# A nanobody against a C_GCAxxG_C_C family protein

The starting design was a 115-residue nanobody (VHH), modelled against a C_GCAxxG_C_C family protein from Eubacteriales.

Target sequence: MNREQAARKKHNSGYSCASAVYSAFNDVVSGTSPIPRSEDGKCGAVLAAEKVLRQLGYNSQAFDQQFVRQFGSLKCDELRRARYSCNDLVGVAADFAAKTINN

Starting nanobody: QVQLVESGGGLVQAGGSLRLSCAASGFISGFKIIAWYRQAPGKEREWVAAIRNSEDEIKYADSVKGRFTISRDNAKNTVYLQMNSLKPEDTAVYYCYVFSTREYWGQGTQVTVSA

Predicted structure:
């Protein structure tokens, strides 16, 4: 099961957006650090993906740029106004983080 | 409980050099990731350089490649960032970061590069 499928499945089973994305990388990130709550209004899926990349030593700038190209924003309120589903945000965030690690 | 203390920041002219130090209260050889981040006024914190301990792999942001060098001294529990050929764009607060099972951040040290 790839990272996107794992994150979507966890989200569908009741995980928050942030927890679903972060836990999709449990095999490579092994921390008990709390998932941060939104600062600057950033989407929880984005914050979790950035945390994964930080904890694996990767620059998250490419992830952020790719996410903005796909959805137009990193901000929760703007994404909600555009009516994107939270499950899609979760899945794509996990996918883009995985692609950043594999590059 | 790991504490990180940065030092070595200051005011320097463009083209100059500074060496930042980050003293850790715990063994840095036991951390998975050791990194430097920076934050300029009005901008988000950005990744600068990292050491991935398990692979002894060092990576740099494109904007600093060839100018900055991250290193560590395990005997002194200290992480360094050697910054050469400094540019005004490098002006920022620089933060030391380590990760093991928890994330730890230092308080930051100001670097100001004048034209």
């Amino acid at each position: 099961m790839n990272r996107e499928q794992a994150a979507r499945k966890k989200h569908n089973s009741g995980y928050s957006c942030a927890s679903a994305v972060y836990s999709a990388f449990n095999d490579v990130v092994s921390g008990t650090s709390p998932i941060p709550r939104s600062e600057d209004g950033k989407c929880g899926a984005v914050l979790a993906a950035e945390k994964v990349l930080r904890q694996l030593g990767y620059n998250s700038q490419a992830f952020d740029q790719q996410f903005v190209r796909q959805f137009g924003s990193l901000k929760c309120d703007e994404l909600r106004r555009a009516r994107y589903s939270c499950n899609d945000l979760v899945g794509v965030a996990a996918d883009f983080a995985a692609k950043t690690i594999n590059n | 409980q790991v504490q990180l203390v940065e030092s070595g920041g200051g005011l320097v002219q463009a083209g100059g050099s500074l060496r930042l130090s980050c003293a850790a209260s715990g063994f840095i050889s036991g951390f998975k990731i050791i990194a430097w981040y920076r934050q300029a006024p009005g901008k988000e914190r950005e990744w600068v350089a990292a050491i991935r301990n398990s692979e002894d792999e060092i990576k740099y942001a494109d904007s600093v490649k060839g100018r900055f060098t991250i290193s560590r001294d395990n005997a002194k529990n200290t992480v360094y960032l050697q910054m050469n050929s400094l540019k005004p764009e490098d002006t920022a607060v620089y933060y030391c970061y380590v990760f093991s099972t928890r994330e730890y951040w230092g308080q930051g040290t100001q670097v100001t590069v004048s034209a």

Residues are numbered sequentially along each chain, without an antibody numbering scheme. All structures and changes in binding described here are computational predictions, not experimental observations.

The nanobody sat across the end of a target helix and the neighbouring loops. Its framework residues Y37 and W105 and its CDR3 residue Y97 lay against the target's helical R54. Also in CDR3, F99 rested on target Q55, while E103 formed salt bridges with target K51 and R54. I33 of CDR1 and R52 of CDR2 met the target's L56–Y58 segment, where the helix gives way to a loop. On a second target loop, S30 hydrogen-bonded to binder K32, and T32 to the backbone of binder T101. In the framework, W47 touched target N59, and E44 paired with target K42 while lying near the like-charged target D40.

Each mutant was built on the running best and compared with it. Mutations always refer to the binder.

## CDR1 and CDR3 at the end of the helix

The first mutant combined I33L, F99P and E103Q. Binder I33 had touched target L56 and G57, F99 had touched Q55, and E103 had bridged to K51 and R54. The combination was predicted to be damaging, and no reliable binding pose emerged. Losing an aromatic ring, losing a charge or reshaping position 33 could each have contributed. The starting design stayed.

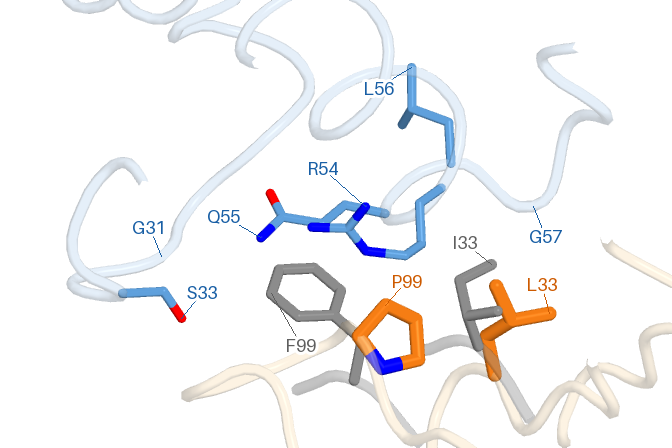
I33L and F99P overlaid on the earlier pose near target R54–G57, with old side chains gray, new ones orange and target residues blue. Throughout, dashed lines are the polar contacts of just the one model drawn; the description keeps to bonds found in a majority of the models.

I33R, F99H and T101H replaced the same isoleucine and phenylalanine, along with the threonine whose backbone bonded to target T32. This set was also predicted to be damaging and was dropped. The model could not place the binder with confidence. Putting more polar groups at two hydrophobic contacts may have been costly, though no single mutation can be blamed.

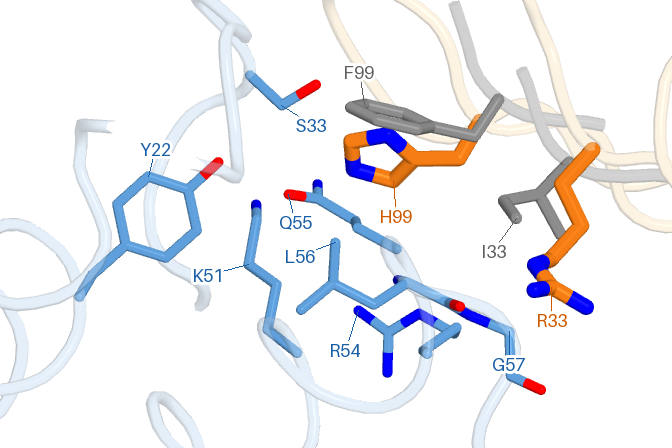
I33R and F99H overlaid on the earlier pose, with target K51 and R54–G57.

I33V removed one methylene group from the side chain facing target L56 and G57. It was predicted to be strongly advantageous and became the running best. Valine kept both contacts, and binder A50 and R52 now also lay against target G57. Because glycine has no side chain, a partner can approach its backbone closely, and the shorter valine probably let CDR2 do so.

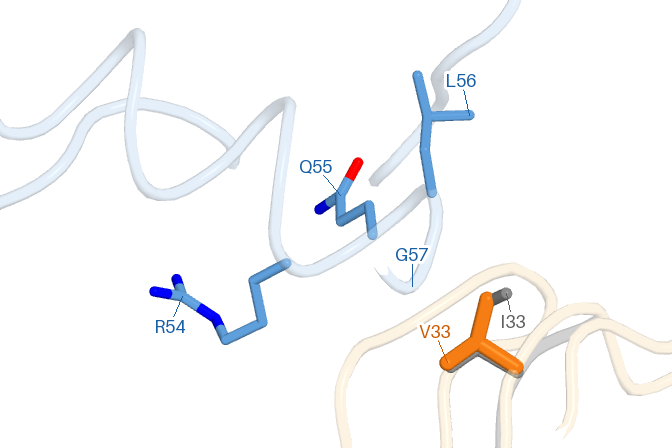
I33V beside target R54, Q55, L56 and G57.

## CDR3 and CDR2 between the target's loops

R102E reversed the charge of a CDR3 residue with no persistent target contact. The mutation was predicted to be tolerated, leaving the running best unchanged. The glutamate found no lasting partner either, which may explain why its charge mattered so little here.

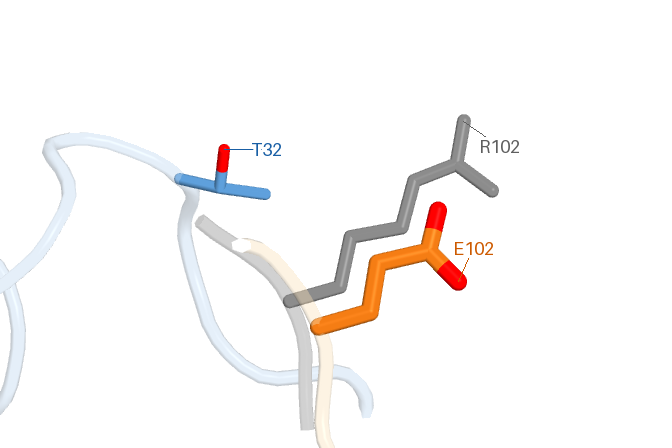
R102E near target T32.

The next mutant carried I58L, F99Y and S100T. Binder I58 in CDR2 had no regular target contact, F99 now rested on target S30 as well as Q55, and S100 grazed target S30. Together the mutations were predicted to be tolerated, and they were not kept. Y99 hydrogen-bonded to target Q55 and to S30, including its backbone, while L58 and T100 made no lasting contact and binder A50 left target G57. New hydrogen bonds need not bring a net gain, since polar groups give up water to form them.

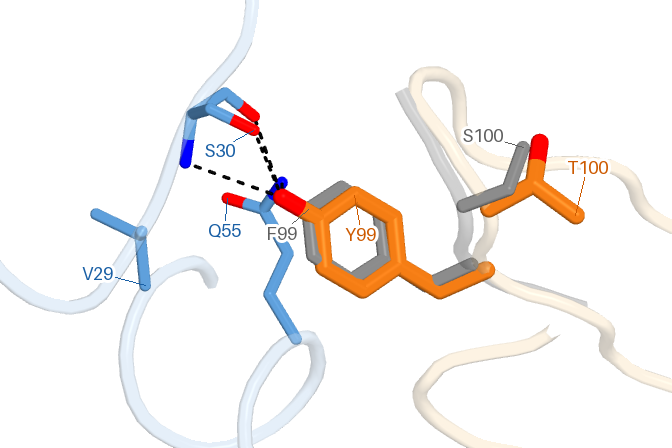
F99Y and S100T with target V29, S30 and Q55.

R52N and Y97F altered two parts of the interface. Binder R52 had bonded to the backbone of target G57 and lain against G57 and Y58, while Y97 had rested on target R54. The pair was predicted to be severely damaging and was discarded. No dependable pose remained. Asparagine lacks arginine's reach and charge, which offers one explanation, but the loss of the tyrosine hydroxyl cannot be excluded.

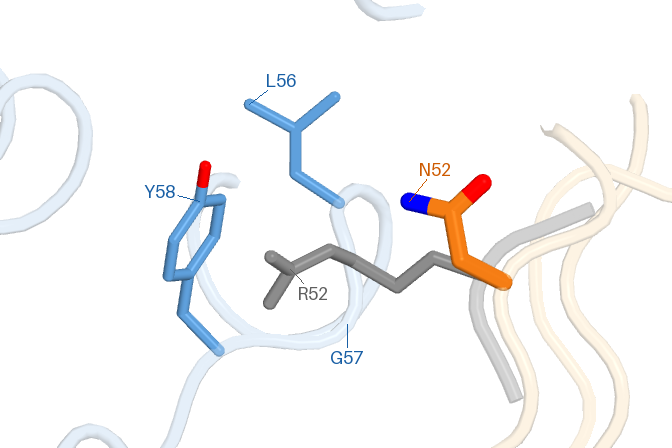
R52N overlaid on the earlier pose, with target L56, G57 and Y58.

## CDR3 from position 99 to 103

F99I exchanged the ring against target S30 and Q55 for a branched aliphatic group. The prediction was that this was severely damaging, and phenylalanine stayed. The complex no longer had a convincing arrangement. Hydrophobicity alone thus seemed insufficient, perhaps because a flat ring covers the glutamine side chain better.

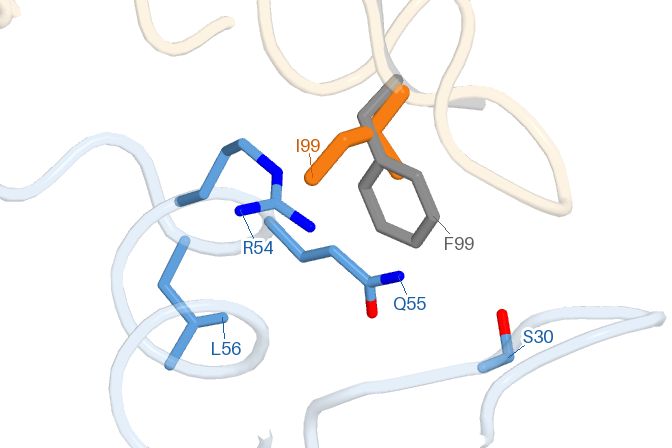
F99I overlaid on the earlier pose, with target S30, R54, Q55 and L56.

S100L enlarged a residue that only brushed target S30. It was predicted to be damaging and was not retained. Leucine made no sustained target contact, so the contacts give little explanation. A bulky, oily group may simply suit this loop position poorly.

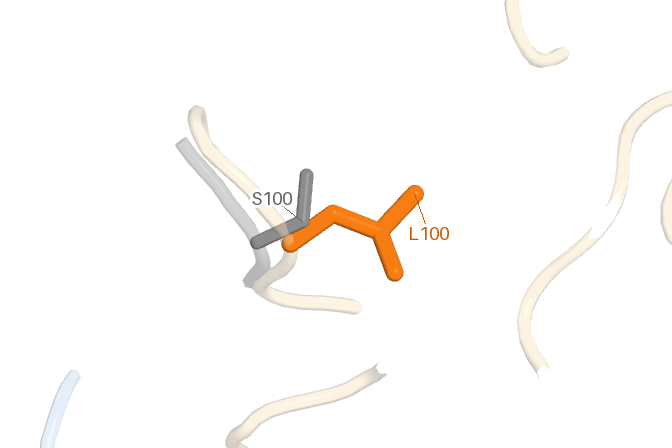
S100L, with no target residue close enough to be drawn.

F99P, tested alone this time, again replaced the ring lying on target S30 and Q55. Predicted to be severely damaging, it was set aside. The binder's position became uncertain. Proline removes the aromatic surface and restricts the backbone, and either effect could have disturbed CDR3.

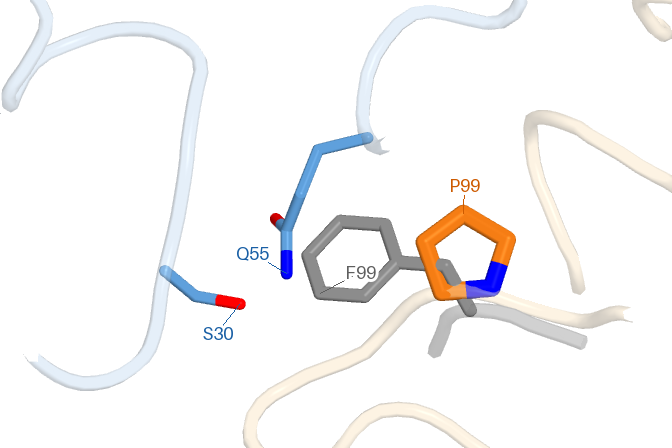
F99P with target S30 and Q55.

T101A trimmed a residue that by now only skimmed target S30 and G31. The mutation was predicted to be damaging, so threonine remained. Alanine made similarly faint contacts, with target S30 and T32. These hardly account for the result, although threonine may have helped shape the loop.

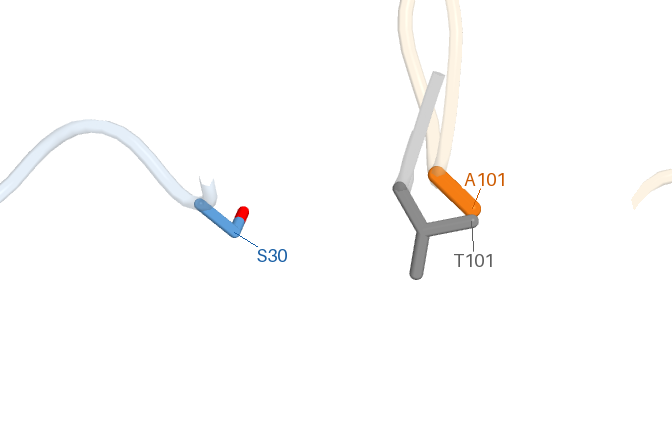
T101A near target S30.

E103S replaced the glutamate that formed a salt bridge with target R54 and lay against Q55. It was predicted to be severely damaging and was rejected. No trustworthy pose was found. Serine is short and neutral, so the likely cause was the loss of a carboxylate able to reach the positively charged helix face.

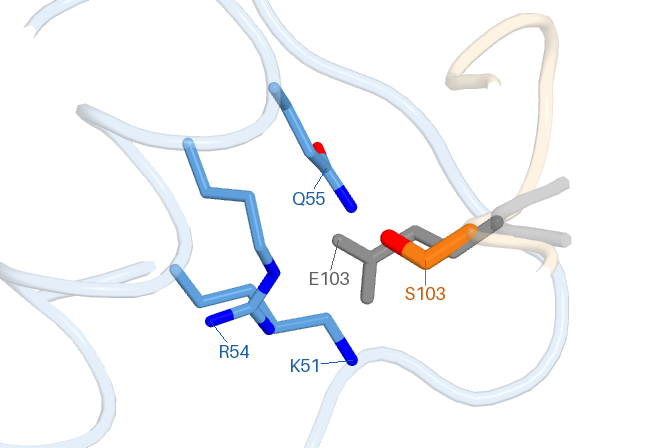
E103S overlaid on the earlier pose, with target K51, R54 and Q55.

## CDR3 beside the target's S30–T32 loop

F99Y and R102E were next combined. Binder F99 had touched target S30 and Q55, whereas R102 had no stable partner. The pair was predicted to be advantageous, and both mutations entered the running best. Y99 stayed on target Q55 and hydrogen-bonded to S30, including its backbone. E102 lay against target G31 and T32 and bonded to the side chain and backbone of T32.

Neither mutation had brought a predicted gain earlier, R102E alone or F99Y in other company. They may have cooperated, with the tyrosine holding CDR3 where the glutamate could reach the target loop.

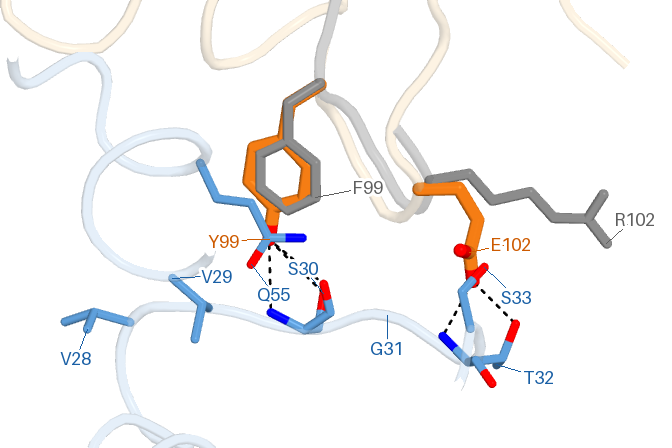
F99Y and R102E with target V28–S33 and Q55.

Y99G removed the side chain that rested on target Q55 and bonded to S30. This mutant was predicted to be severely damaging, and tyrosine was kept. Glycine had no enduring target contact. Binder K32 gained a hydrogen bond to the backbone of target V28, and the backbone of binder S100 gained one to target Q55, but these apparently could not replace the ring.

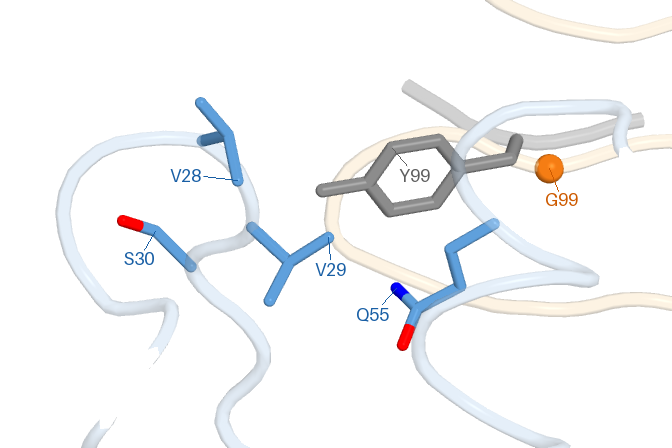
Y99G with target V28, V29, S30 and Q55.

S100T, now on its own, added a methyl group to the serine at the fringe of target S30. It was predicted to be tolerated and was not adopted. Threonine held no contact with the target. Taken with the leucine result, this suggested that a small polar residue suited the position even without a partner.

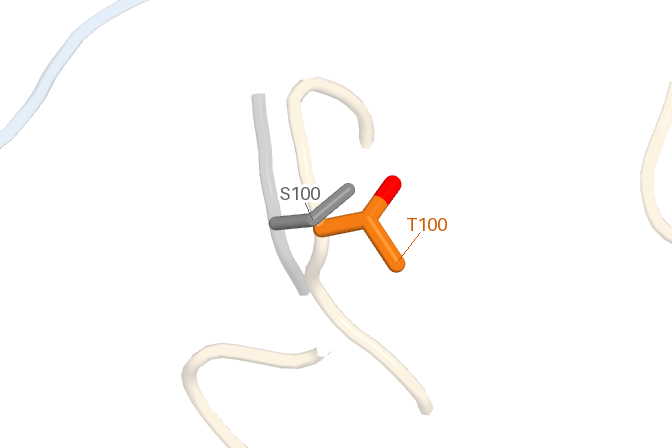
S100T, with no target residue within drawing range.

## CDR1, CDR2 and CDR3 around the helix

G30S in CDR1, with S54R and I58L in CDR2, changed three binder residues that lacked regular target contacts. The trio was predicted to be advantageous and became the running best. None of the new side chains engaged the target consistently. Elsewhere, binder K59 came to rest on target Y58, and E103 lost a salt bridge it had been making with target K51. A shift in loop shape is plausible, but the contacts do not show which mutation mattered.

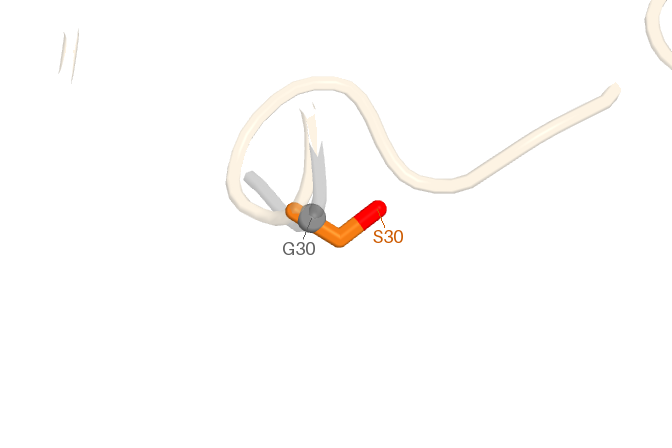
G30S in the binder, with no target residue near enough to be shown.

V33L, R52D and Y97G came together. Binder V33 had touched target L56 and G57, R52 had bonded to the L56 backbone and lain along G57 and Y58, and Y97 had covered target R54. The result was predicted to be severely damaging, and the running best stood. The model settled on no clear pose. Extra bulk near the target's glycine, a reversed charge and a missing ring were all possible causes.

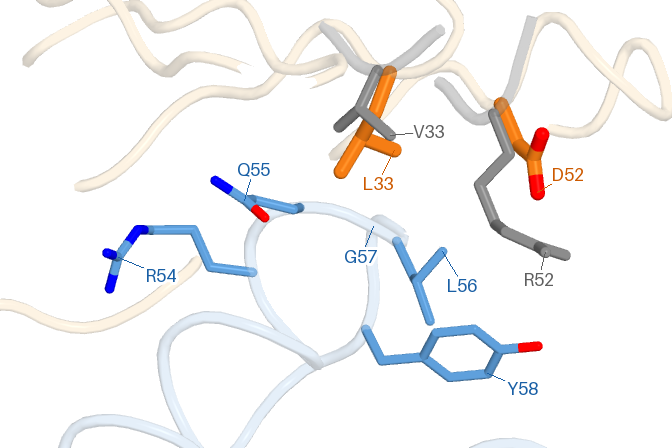
V33L and R52D overlaid on the earlier pose, with target R54–Y58.

N53V, R54A and S100T changed two binder CDR2 residues without lasting target contacts and the serine that grazed target S30. The mutant was predicted to be tolerated and was not carried forward. The new residues stayed clear of the target, while binder R52 gained contact with target L56, Y99 another bond to target S30, and E103 its bridge to target K51. The recently introduced arginine at binder position 54 therefore seemed dispensable, at least in this combination.

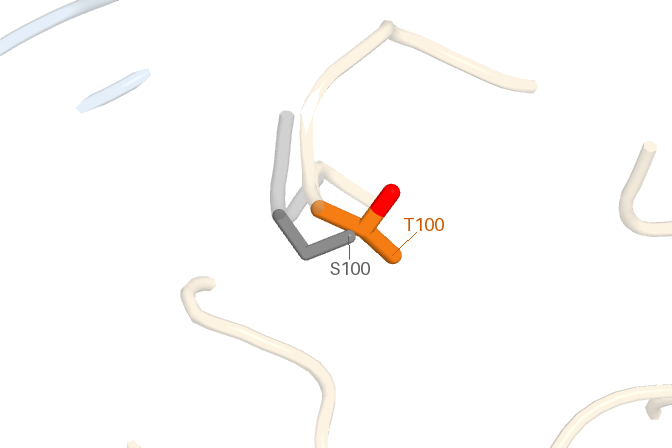
S100T, with no target residue close enough to appear.

Y97M, Y99K and E103H replaced three CDR3 residues facing the helix. Y97 had lain on target R54, Y99 had touched Q55 and bonded to the S30 backbone, and E103 had paired with R54 and touched Q55. Together they were predicted to be severely damaging and were dropped. No credible pose survived. Two tyrosine rings and an acid were lost while a positive charge was added near a basic surface, and any of these could have contributed.

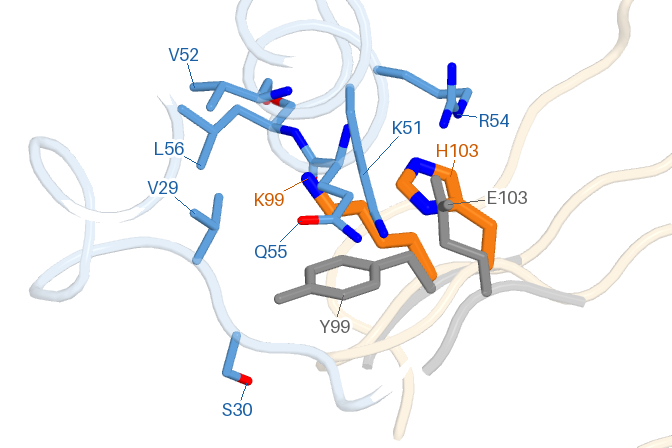
E103H and Y99K overlaid on the earlier pose, with target S30, K51, R54, Q55 and their neighbours.

S100Y and E102Y replaced the serine beside target S30 and the glutamate bonded to target T32. This pair was predicted to be damaging and was not kept. Y100 found no steady partner and Y102 only brushed target T32, although binder E103 regained its bridge to target K51. The lost hydrogen bonds, the bulk at position 100, or both may have been responsible.

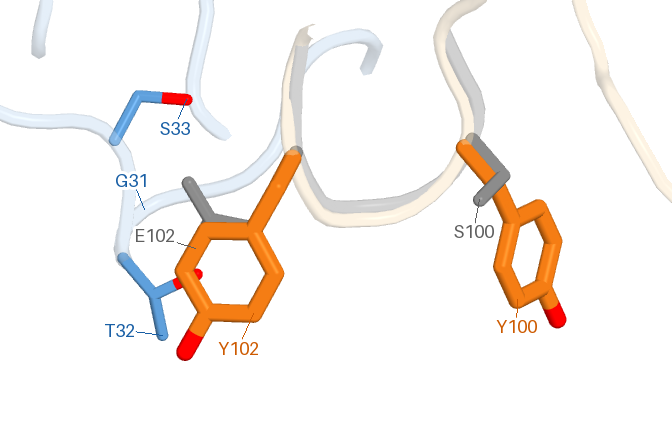
E102Y and S100Y with target G31, T32 and S33.

## What the target wants from a binder

The overall best design carried G30S, I33V, S54R, I58L, F99Y and R102E. It was predicted to be strongly advantageous relative to the start, and its interface was modelled with confidence.

Final nanobody: QVQLVESGGGLVQAGGSLRLSCAASGFISSFKVIAWYRQAPGKEREWVAAIRNREDELKYADSVKGRFTISRDNAKNTVYLQMNSLKPEDTAVYYCYVYSTEEYWGQGTQVTVSA

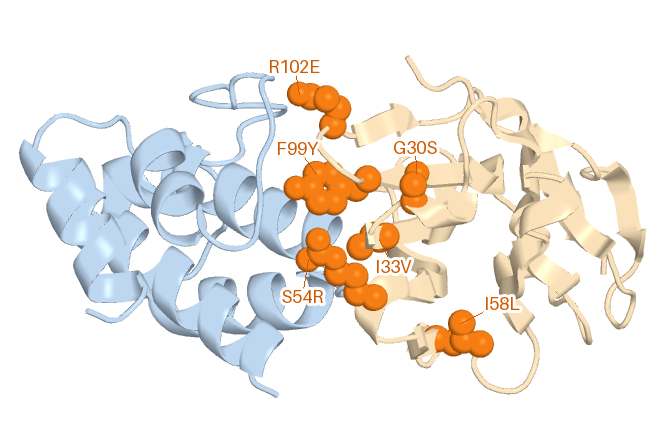
The whole final complex, with the target pale blue, the binder pale orange and the side chains that differ from the start as orange spheres.

On the helix, the predictions favor an acid at binder position 103 to pair with target R54, and an aromatic ring at 99 to cover target Q55. Binder Y37, Y97 and W105 surrounded target R54, though none was tested individually. At the S30–T32 target loop, the favored arrangement is binder Y99 together with E102, bonding to target S30 and T32 respectively.

At target L56 and G57, the predictions favor a compact valine at binder position 33, which appears to leave room for A50 and R52. They also support keeping R52, with its reach to the target backbone and Y58, although it was only ever replaced alongside other residues. Binder W47 and K59 on target Y58, and E44 paired with target K42, completed the interface.

The changes to avoid, according to the predictions, are removing the ring at binder position 99, swapping the acid at 103 for a short neutral residue, trimming T101 to alanine and placing a bulky residue at 100. Binder positions 53, 54 and 58, which had no steady target contact, appear to allow more freedom.